# Tuning a nanobody against a Methylobacterium DUF6894 protein

The target is a DUF6894 family protein from an unclassified Methylobacterium, or possibly one domain of it. All structures and binding effects here are computed, not measured.

Target: MQRFYFDLADGVTTIRDEEGVEAANPDEALEAAEAVIQETRANGELAQLGDGWTLCIRADTETVLAILPVE

Starting nanobody: EVKLVESGGGLVQPGGSLRLSCAASGSISPFLLMGWYRQTPGKQRDLVADIFVRGNTNYGDSVKGRFTISRDNTKNTVYLQMNSLKPEDTAVYYCYGQKLAYPKYWGQGTQVTVSS

The predicted pose of the binder on its target:
């Protein structure tokens, strides 16, 4: 199990994940991140967020694994 | 450790006003969403108001027009101005914060009592 962090950013504001989530590997962390985006869309929160957000998946303070558009 | 601390609750007469504050510590970045829920004994927590990091707001039907939510992202603080208070507003008010869908952060609660 590794700990992965999901930060949300729009170029002006960064919402940094302080706790992270445990996943077995980076592929599972990616699946978890996509599930979070889909849930946020399904529950109407994505519409209230506004445009221009991206989700950044980190393995540690500086190691970025993936960047996903949030739409 | 992220902590949310409420203040400003108390006893007030009907028609009065109170201003609640909730400050977050242990986080150097703002929350995606901050807000307030309230709970009376034996019931689930109900949304009072929330506010997204860009300022979009939502209000519960029973408080629209009487309560105003605002936030100061530089202080990691959310405020609830409660006007025209009624006895049915009596509850424990909980501050709430969310970085992303999970995890969710809750304060310890502050009592608001509206009574003659």
């Amino acid at each position: 199990m590794q700990r992965f962090y999901f930060d949300l950013a729009d170029g002006v504001t960064t919402i940094r994940d302080e706790e992270g989530v445990e996943a077995a590997n980076p592929d599972e962390a990616l699946e978890a991140a996509e599930a979070v985006i889909q849930e946020t869309r399904a529950n109407g929160e994505l519409a209230q967020l506004g445009d221009g957000w991206t989700l950044c998946i980190r393995a540690d303070t500086e190691t970025v694994l993936a960047i996903l558009p949030v739409e | 450790e992220v902590k949310l601390v409420e203040s400003g609750g108390g006893l007030v007469q009907p028609g009065g006003s109170l201003r609640l504050s909730c400050a977050a510590s242990g986080s150097i970045s703002p929350f995606l969403l901050m807000g307030w829920y309230r709970q009376t004994p034996g019931k689930q927590r109900d949304l009072v108001a929330d506010i997204f990091v860009r300022g979009n707001t939502n209000y519960g039907d029973s408080v629209k027009g009487r309560f105003t939510i605002s936030r100061d992202n530089t202080k990691n603080t959310v405020y609830l101005q409660m006007n025209s208070l009624k006895p049915e507003d009596t509850a424990v008010y909980y501050c709430y914060g969310q970085k992303l869908a999970y995890p969710k952060y809750w304060g310890q609660g502050t009592q608001v009592t509206v009574s003659s």

Numbering runs sequentially along each chain, without an antibody scheme.

The starting design uses all three binding loops. In CDR1, Ser29 hydrogen bonds to the backbone of target Arg16, and Leu32 rests on target Ile15 and Leu49. CDR2 meets the target around Glu45, Gln48 and Trp53, with its Arg54 reaching target Asp10. CDR3 sets Leu100 against target Phe6, Leu8 and Val36.

Each candidate is built from, and compared with, the best design so far: the template.

## R54T

Imagine the template with only R54T changed. How would its affinity compare?

Result: Lower predicted affinity.

Arg54 in CDR2 forms a salt bridge with target Asp10, hydrogen bonds to the backbone of Leu49 and Asp51, and lies against Trp53. Short, neutral threonine probably cannot cover these roles, and the candidate has no reliable pose.

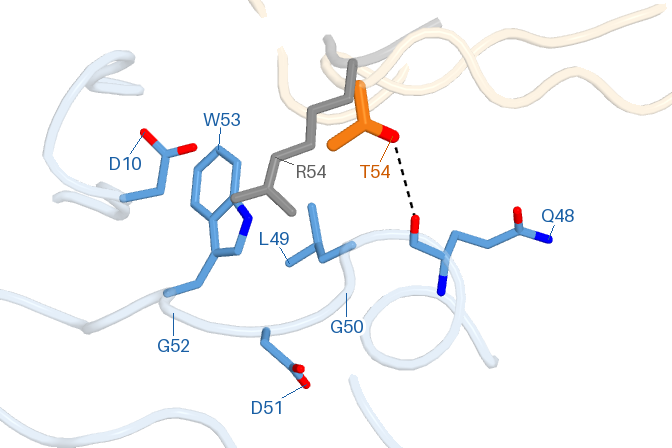
R54T near target Asp10, Leu49, Asp51 and Trp53, with the old side chain gray, the new one orange and target residues blue. Dashes in these pictures mark polar contacts in a single prediction; a bond that most other predictions lack is treated as absent in the text.

## L32Q

Is L32Q worth synthesizing for tighter binding?

Result: No, it is predicted to bind far worse.

Leu32 in CDR1 sits on target Ile15 and Leu49. Glutamine brings a polar amide to side chains that offer no hydrogen bonds, a plausible reason its placement becomes uncertain.

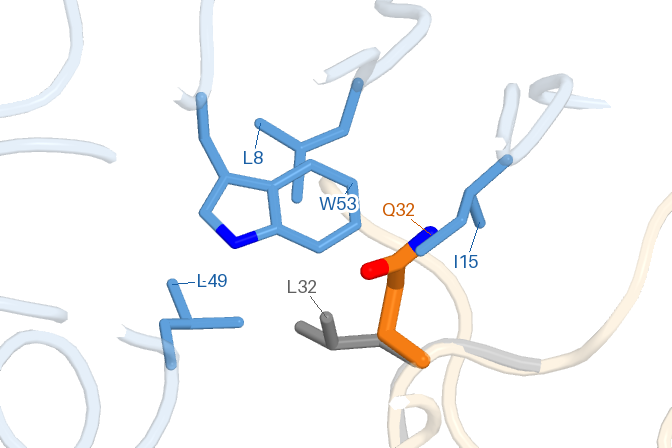
L32Q laid onto the template's pose, near target Leu8, Ile15, Leu49 and Trp53.

## S29V + R54L + K99V

Does S29V + R54L + K99V make a weaker or stronger partner?

Result: Much weaker, by prediction.

Ser29 and CDR3's Lys99 both hydrogen bond to the backbone of target Arg16, while Arg54 pairs with Asp10. The hydrophobic replacements have no side-chain donors or charge, and no convincing complex emerges. The blame cannot be divided among them.

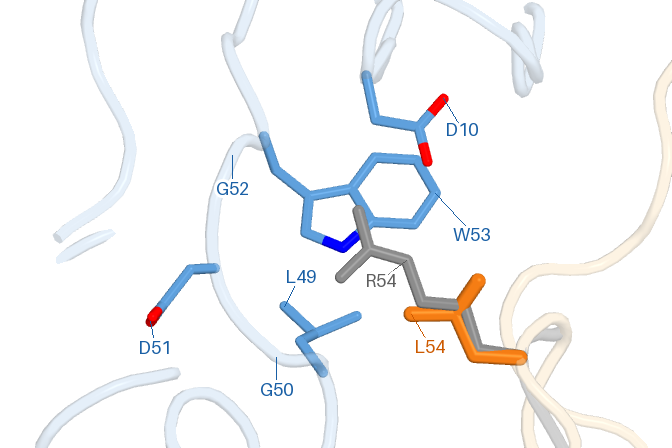
R54L laid onto the template's pose, near target Asp10, Leu49 and Trp53.

## P30F

Is P30F harmful or helpful?

Result: Very harmful to modelled binding.

Pro30 in CDR1 only grazes target Thr13, Thr14 and Ile15, so lost contacts hardly explain why the pose becomes unreliable. Proline may hold the loop in shape, or phenylalanine may be too bulky.

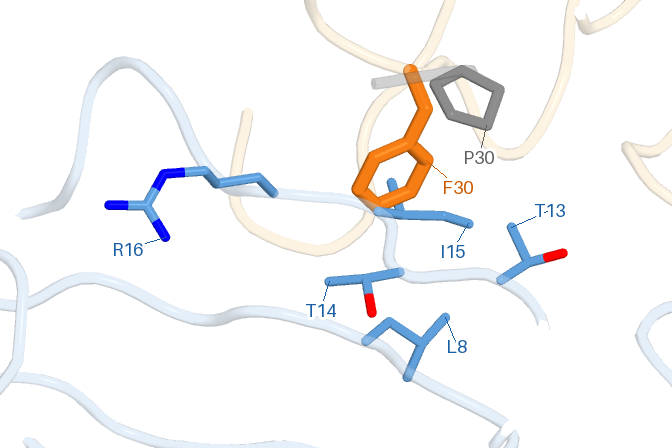
P30F laid onto the template's pose, beside target Thr13, Thr14 and Ile15.

## R54K

Suppose only R54K is changed. What happens to affinity?

Result: Predicted affinity falls sharply.

Lysine keeps the charge that suits target Asp10, yet the candidate finds no dependable pose. Arginine's flat guanidinium can donate hydrogen bonds in several directions and lie against target Trp53, so charge alone seems insufficient.

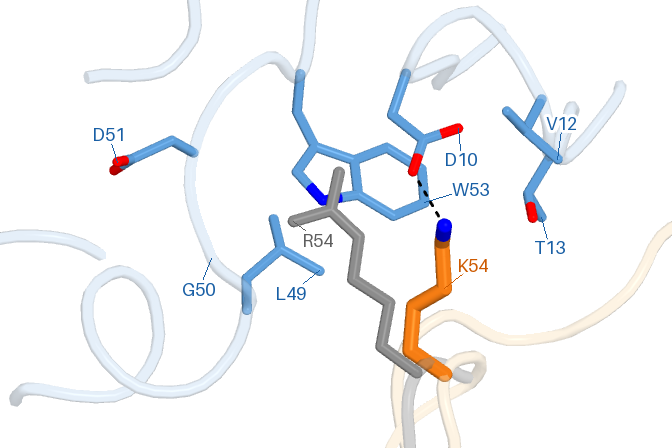
R54K among target Asp10, Leu49, Asp51 and Trp53.

## N58F

Is N58F worth making if the goal is tighter binding?

Result: No, it is expected to bind worse.

Asn58 in CDR2 hydrogen bonds to target Gln48. A phenyl ring cannot replace that polar link, which may be why the candidate's position is left in doubt.

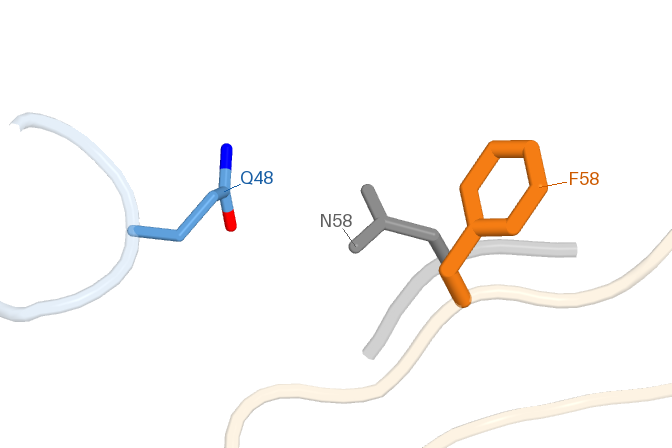
N58F beside target Gln48.

## S29K + Y102N

Is S29K + Y102N a weaker or stronger partner?

Result: Far weaker, the prediction says.

Ser29 bonds to the backbone of target Arg16, whereas Tyr102 in CDR3 has no consistent contact. The candidate cannot be placed with confidence. A long, positive lysine beside Arg16 is the natural suspect, but neither mutation is tested alone.

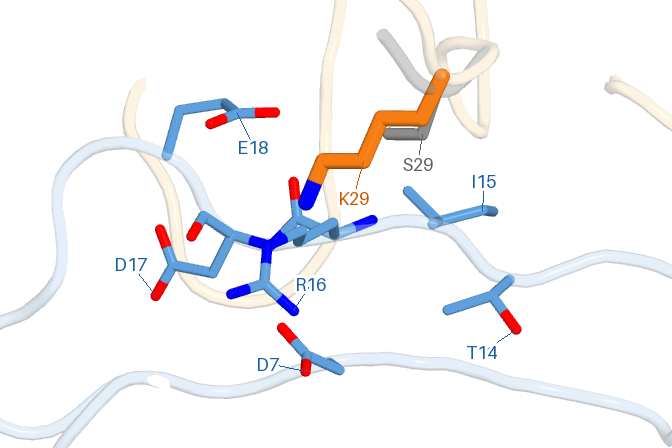
S29K laid onto the template's pose, near target Ile15, Arg16 and Glu18.

## K99E

Does K99E hurt or help?

Result: It hurts predicted binding badly.

Lys99 lies on target Ile15 and bonds to the backbone of Arg16. Glutamate puts a negative charge near the target's acidic Asp17, Glu18 and Glu19. Repulsion could explain why no clear binding mode remains.

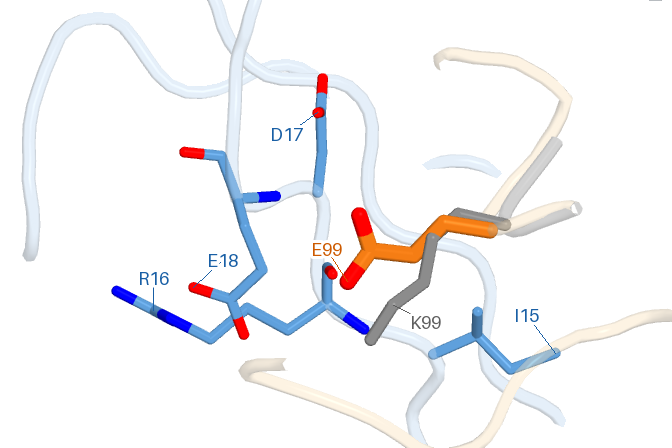
K99E laid onto the template's pose, near target Ile15, Arg16, Asp17 and Glu18.

## I28T

Picture a version differing only by I28T. How does its affinity compare?

Result: Higher predicted affinity, so I28T joins the template.

Position 28 in CDR1 just brushes target Glu18, before and after. Nearby, Ser27 now packs against Glu18, while Leu100 loses touch with target Phe6. A smaller, polar residue may suit this acidic edge, but the contacts do not clearly explain the gain.

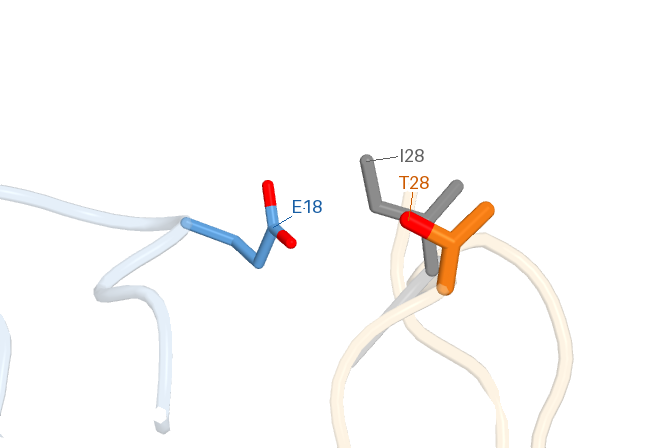
I28T beside target Glu18.

## L32Q + F52S + L100P

Would L32Q + F52S + L100P be worth synthesizing?

Result: No, its computed binding is far worse.

Each loop gives up a packing residue: Leu32 on target Leu8, Ile15 and Leu49; Phe52 on Glu45 and Gln48; and Leu100 on Leu8, Val36 and Leu55. No trustworthy pose results. L32Q was already damaging alone, so this says little about the other two.

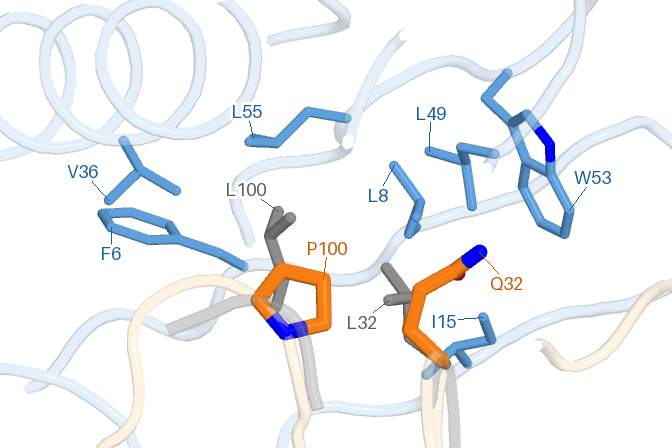
L100P and L32Q laid onto the template's pose, near target Leu8, Ile15, Val36 and Leu49.

## L32D + A101I

Does L32D + A101I give a weaker or stronger partner?

Result: A much weaker one in the model.

Aspartate puts a charge where Leu32 meets hydrophobic target residues, and isoleucine enlarges CDR3's Ala101, which lightly touches target Val36. The docking becomes uncertain. This fits a need for nonpolar packing at 32, though crowding at 101 may contribute.

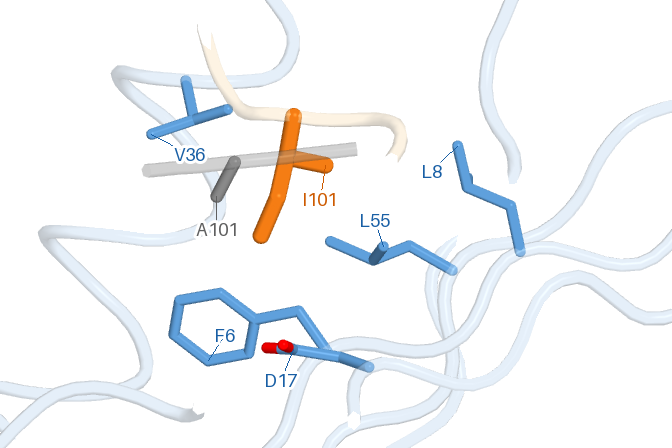
A101I laid onto the template's pose, near target Phe6, Leu8 and Val36.

## R54K with Thr28 in place

Is R54K harmful or helpful on the current template?

Result: Harmful, according to the prediction.

This time there is a pose to inspect. Lys54 keeps the salt bridge to target Asp10 and the packing on Trp53, but drops the hydrogen bond to the backbone of Asp51. Pro30 also loses target Thr13, and Asn58 loses Gln48. Arginine's backbone bonding appears to matter alongside its charge.

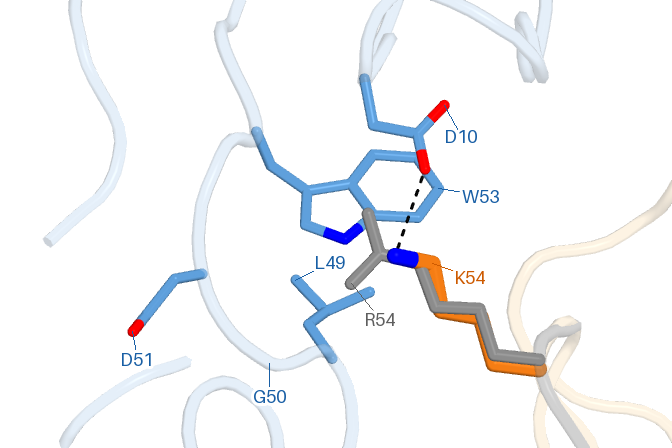
R54K near target Asp10, Asp51 and Trp53.

## S29P

If S29P is the only difference, how does affinity compare?

Result: It is predicted to be far lower.

Ser29 packs against target Arg16 and bonds to its backbone. Proline has neither a hydroxyl nor a backbone NH to donate, and it constrains the loop. Either effect could account for the lack of a credible pose.

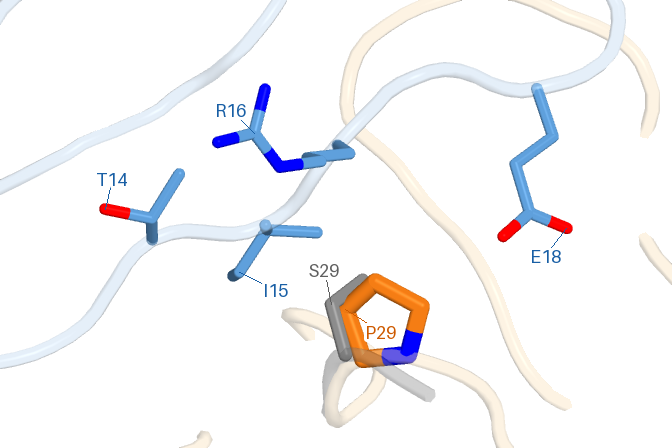
S29P beside target Ile15, Arg16 and Glu18.

## S27G + S29P + N56E

Is S27G + S29P + N56E a candidate to synthesize for tighter binding?

Result: No, much worse binding is expected.

All three original residues make hydrogen bonds to the target: Ser27 to Glu18, Ser29 to the Arg16 backbone, and CDR2's Asn56 to Gln48. The candidate has no well-defined placement. S29P could explain that by itself, leaving the other mutations unresolved.

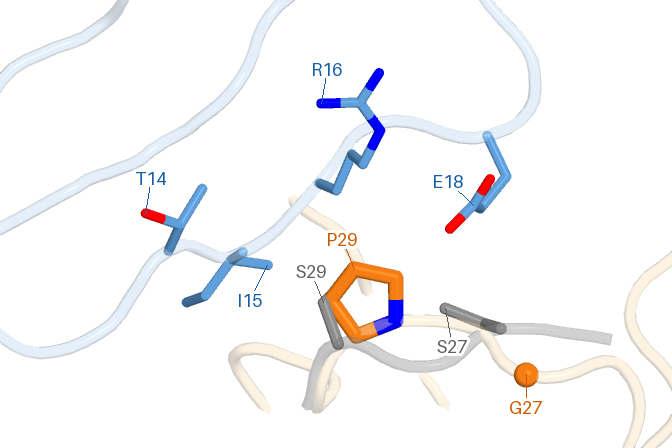
S29P and S27G laid onto the template's pose, near target Arg16 and Glu18.

## Q98K + Y102R

Is Q98K + Y102R a weaker or stronger partner?

Result: Stronger, by prediction, and both mutations enter the template.

In CDR3, Gln98's hydrogen bond to target Glu45 becomes a salt bridge from Lys98. Tyr102 only skimmed target Gly20, but Arg102 bonds to its backbone and both packs and forms a salt bridge with Glu19. Lys99 also gains a salt bridge to target Glu18, and Ala101 reaches Phe6. Positive charge appears to complement this acidic surface, though the credit belongs to the pair.

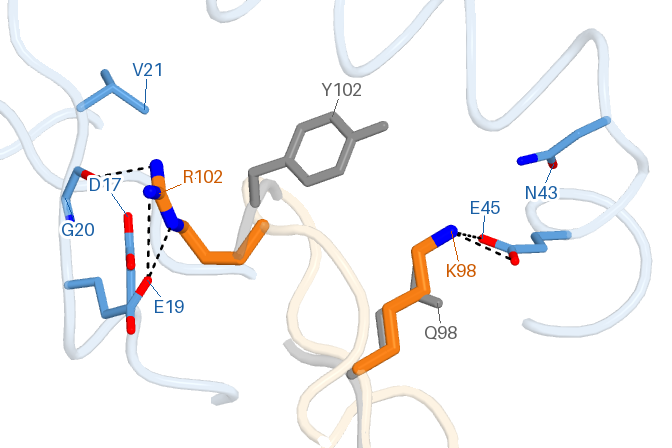
Y102R and Q98K near target Glu19, Gly20 and Glu45.

## K98L

Is K98L harmful or helpful?

Result: Harmful to computed binding.

Leucine trades the salt bridge to target Glu45 for packing on Thr40, and the nanobody shifts. Thr28 gains a hydrogen bond to target Glu18 and Leu32 gains packing on Leu8 and Trp53, but Val2 and Ser27 lose Glu18. Since glutamine and lysine both engage Glu45, position 98 seems to need a polar partner for it.

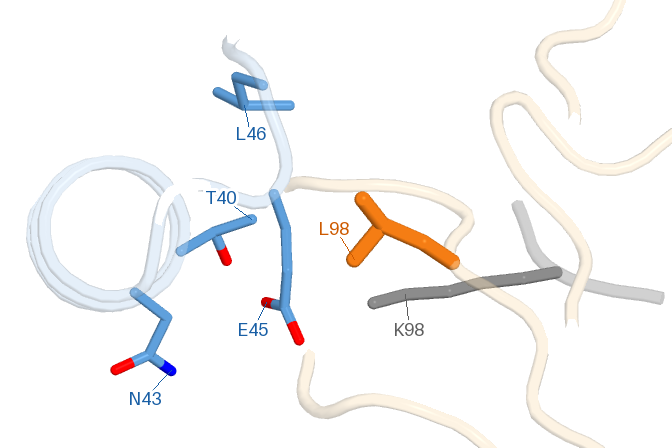
K98L near target Thr40 and Glu45.

## L33A + F52Y + K104R

Imagine the template with L33A + F52Y + K104R. How would its affinity compare?

Result: Higher predicted affinity, and all three mutations are kept.

In CDR2, Tyr52 retains phenylalanine's packing on target Glu45 and Gln48, gives up Leu49, and adds a hydrogen bond to Glu45. Shortening CDR1's Leu33 removes a faint contact with Glu45, while CDR3's position 104 has no regular contact either way.

Elsewhere, Thr28 takes over from Ser27 at target Glu18, Ser29 gains Ile15, and Leu100 loses Leu55. The tyrosine hydroxyl is an attractive explanation, but no candidate isolates it.

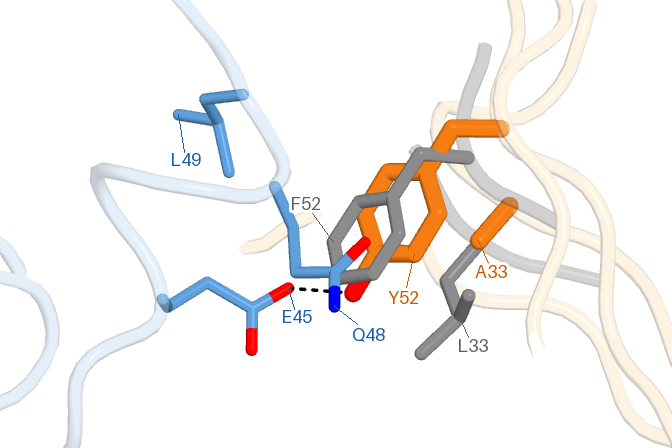
F52Y and L33A near target Glu45, Gln48 and Leu49.

## The best design

The best design carries I28T + L33A + F52Y + Q98K + Y102R + K104R. It is predicted to bind far better than the start, with a confidently modelled interface.

Final nanobody: EVKLVESGGGLVQPGGSLRLSCAASGSTSPFLAMGWYRQTPGKQRDLVADIYVRGNTNYGDSVKGRFTISRDNTKNTVYLQMNSLKPEDTAVYYCYGKKLARPRYWGQGTQVTVSS

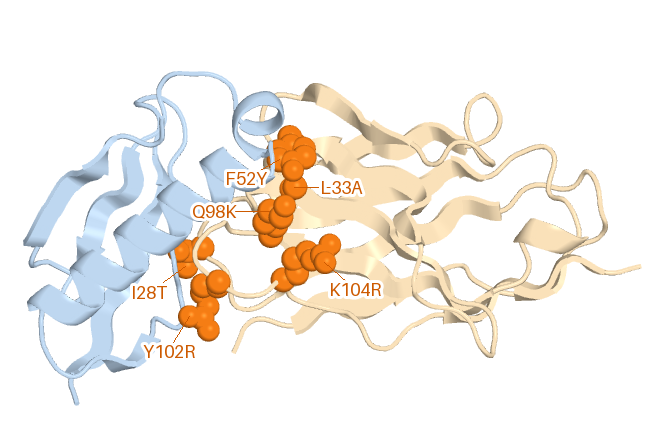
The final complex, with the target pale blue, the binder pale orange and side chains that differ from the start as orange spheres.

## What this target wants

The predictions favor positive side chains facing the target's acids. In the best design, binder Lys98 meets Glu45, Lys99 meets Glu18, and Arg102 meets Asp17 and Glu19. At binder position 54 they favor arginine specifically, which combines a salt bridge to Asp10, backbone hydrogen bonds and packing on Trp53.

They also favor a nonpolar center, with binder Leu32 on target Leu8, Ile15 and Leu49. Leu100 and Ala101 extend it toward Val36 and Phe6, although neither is tested alone.

Around that center, the favored design uses hydrogen bonders: binder Thr28 at target Glu18, Ser29 at the Arg16 backbone, Tyr52 at Glu45, and Asn56 and Asn58 at Gln48.

The predictions argue against polar residues at binder position 32, a negative charge at 99, proline at 29, phenylalanine at 30 or 58, leucine at 98, and replacing Arg54, even with lysine.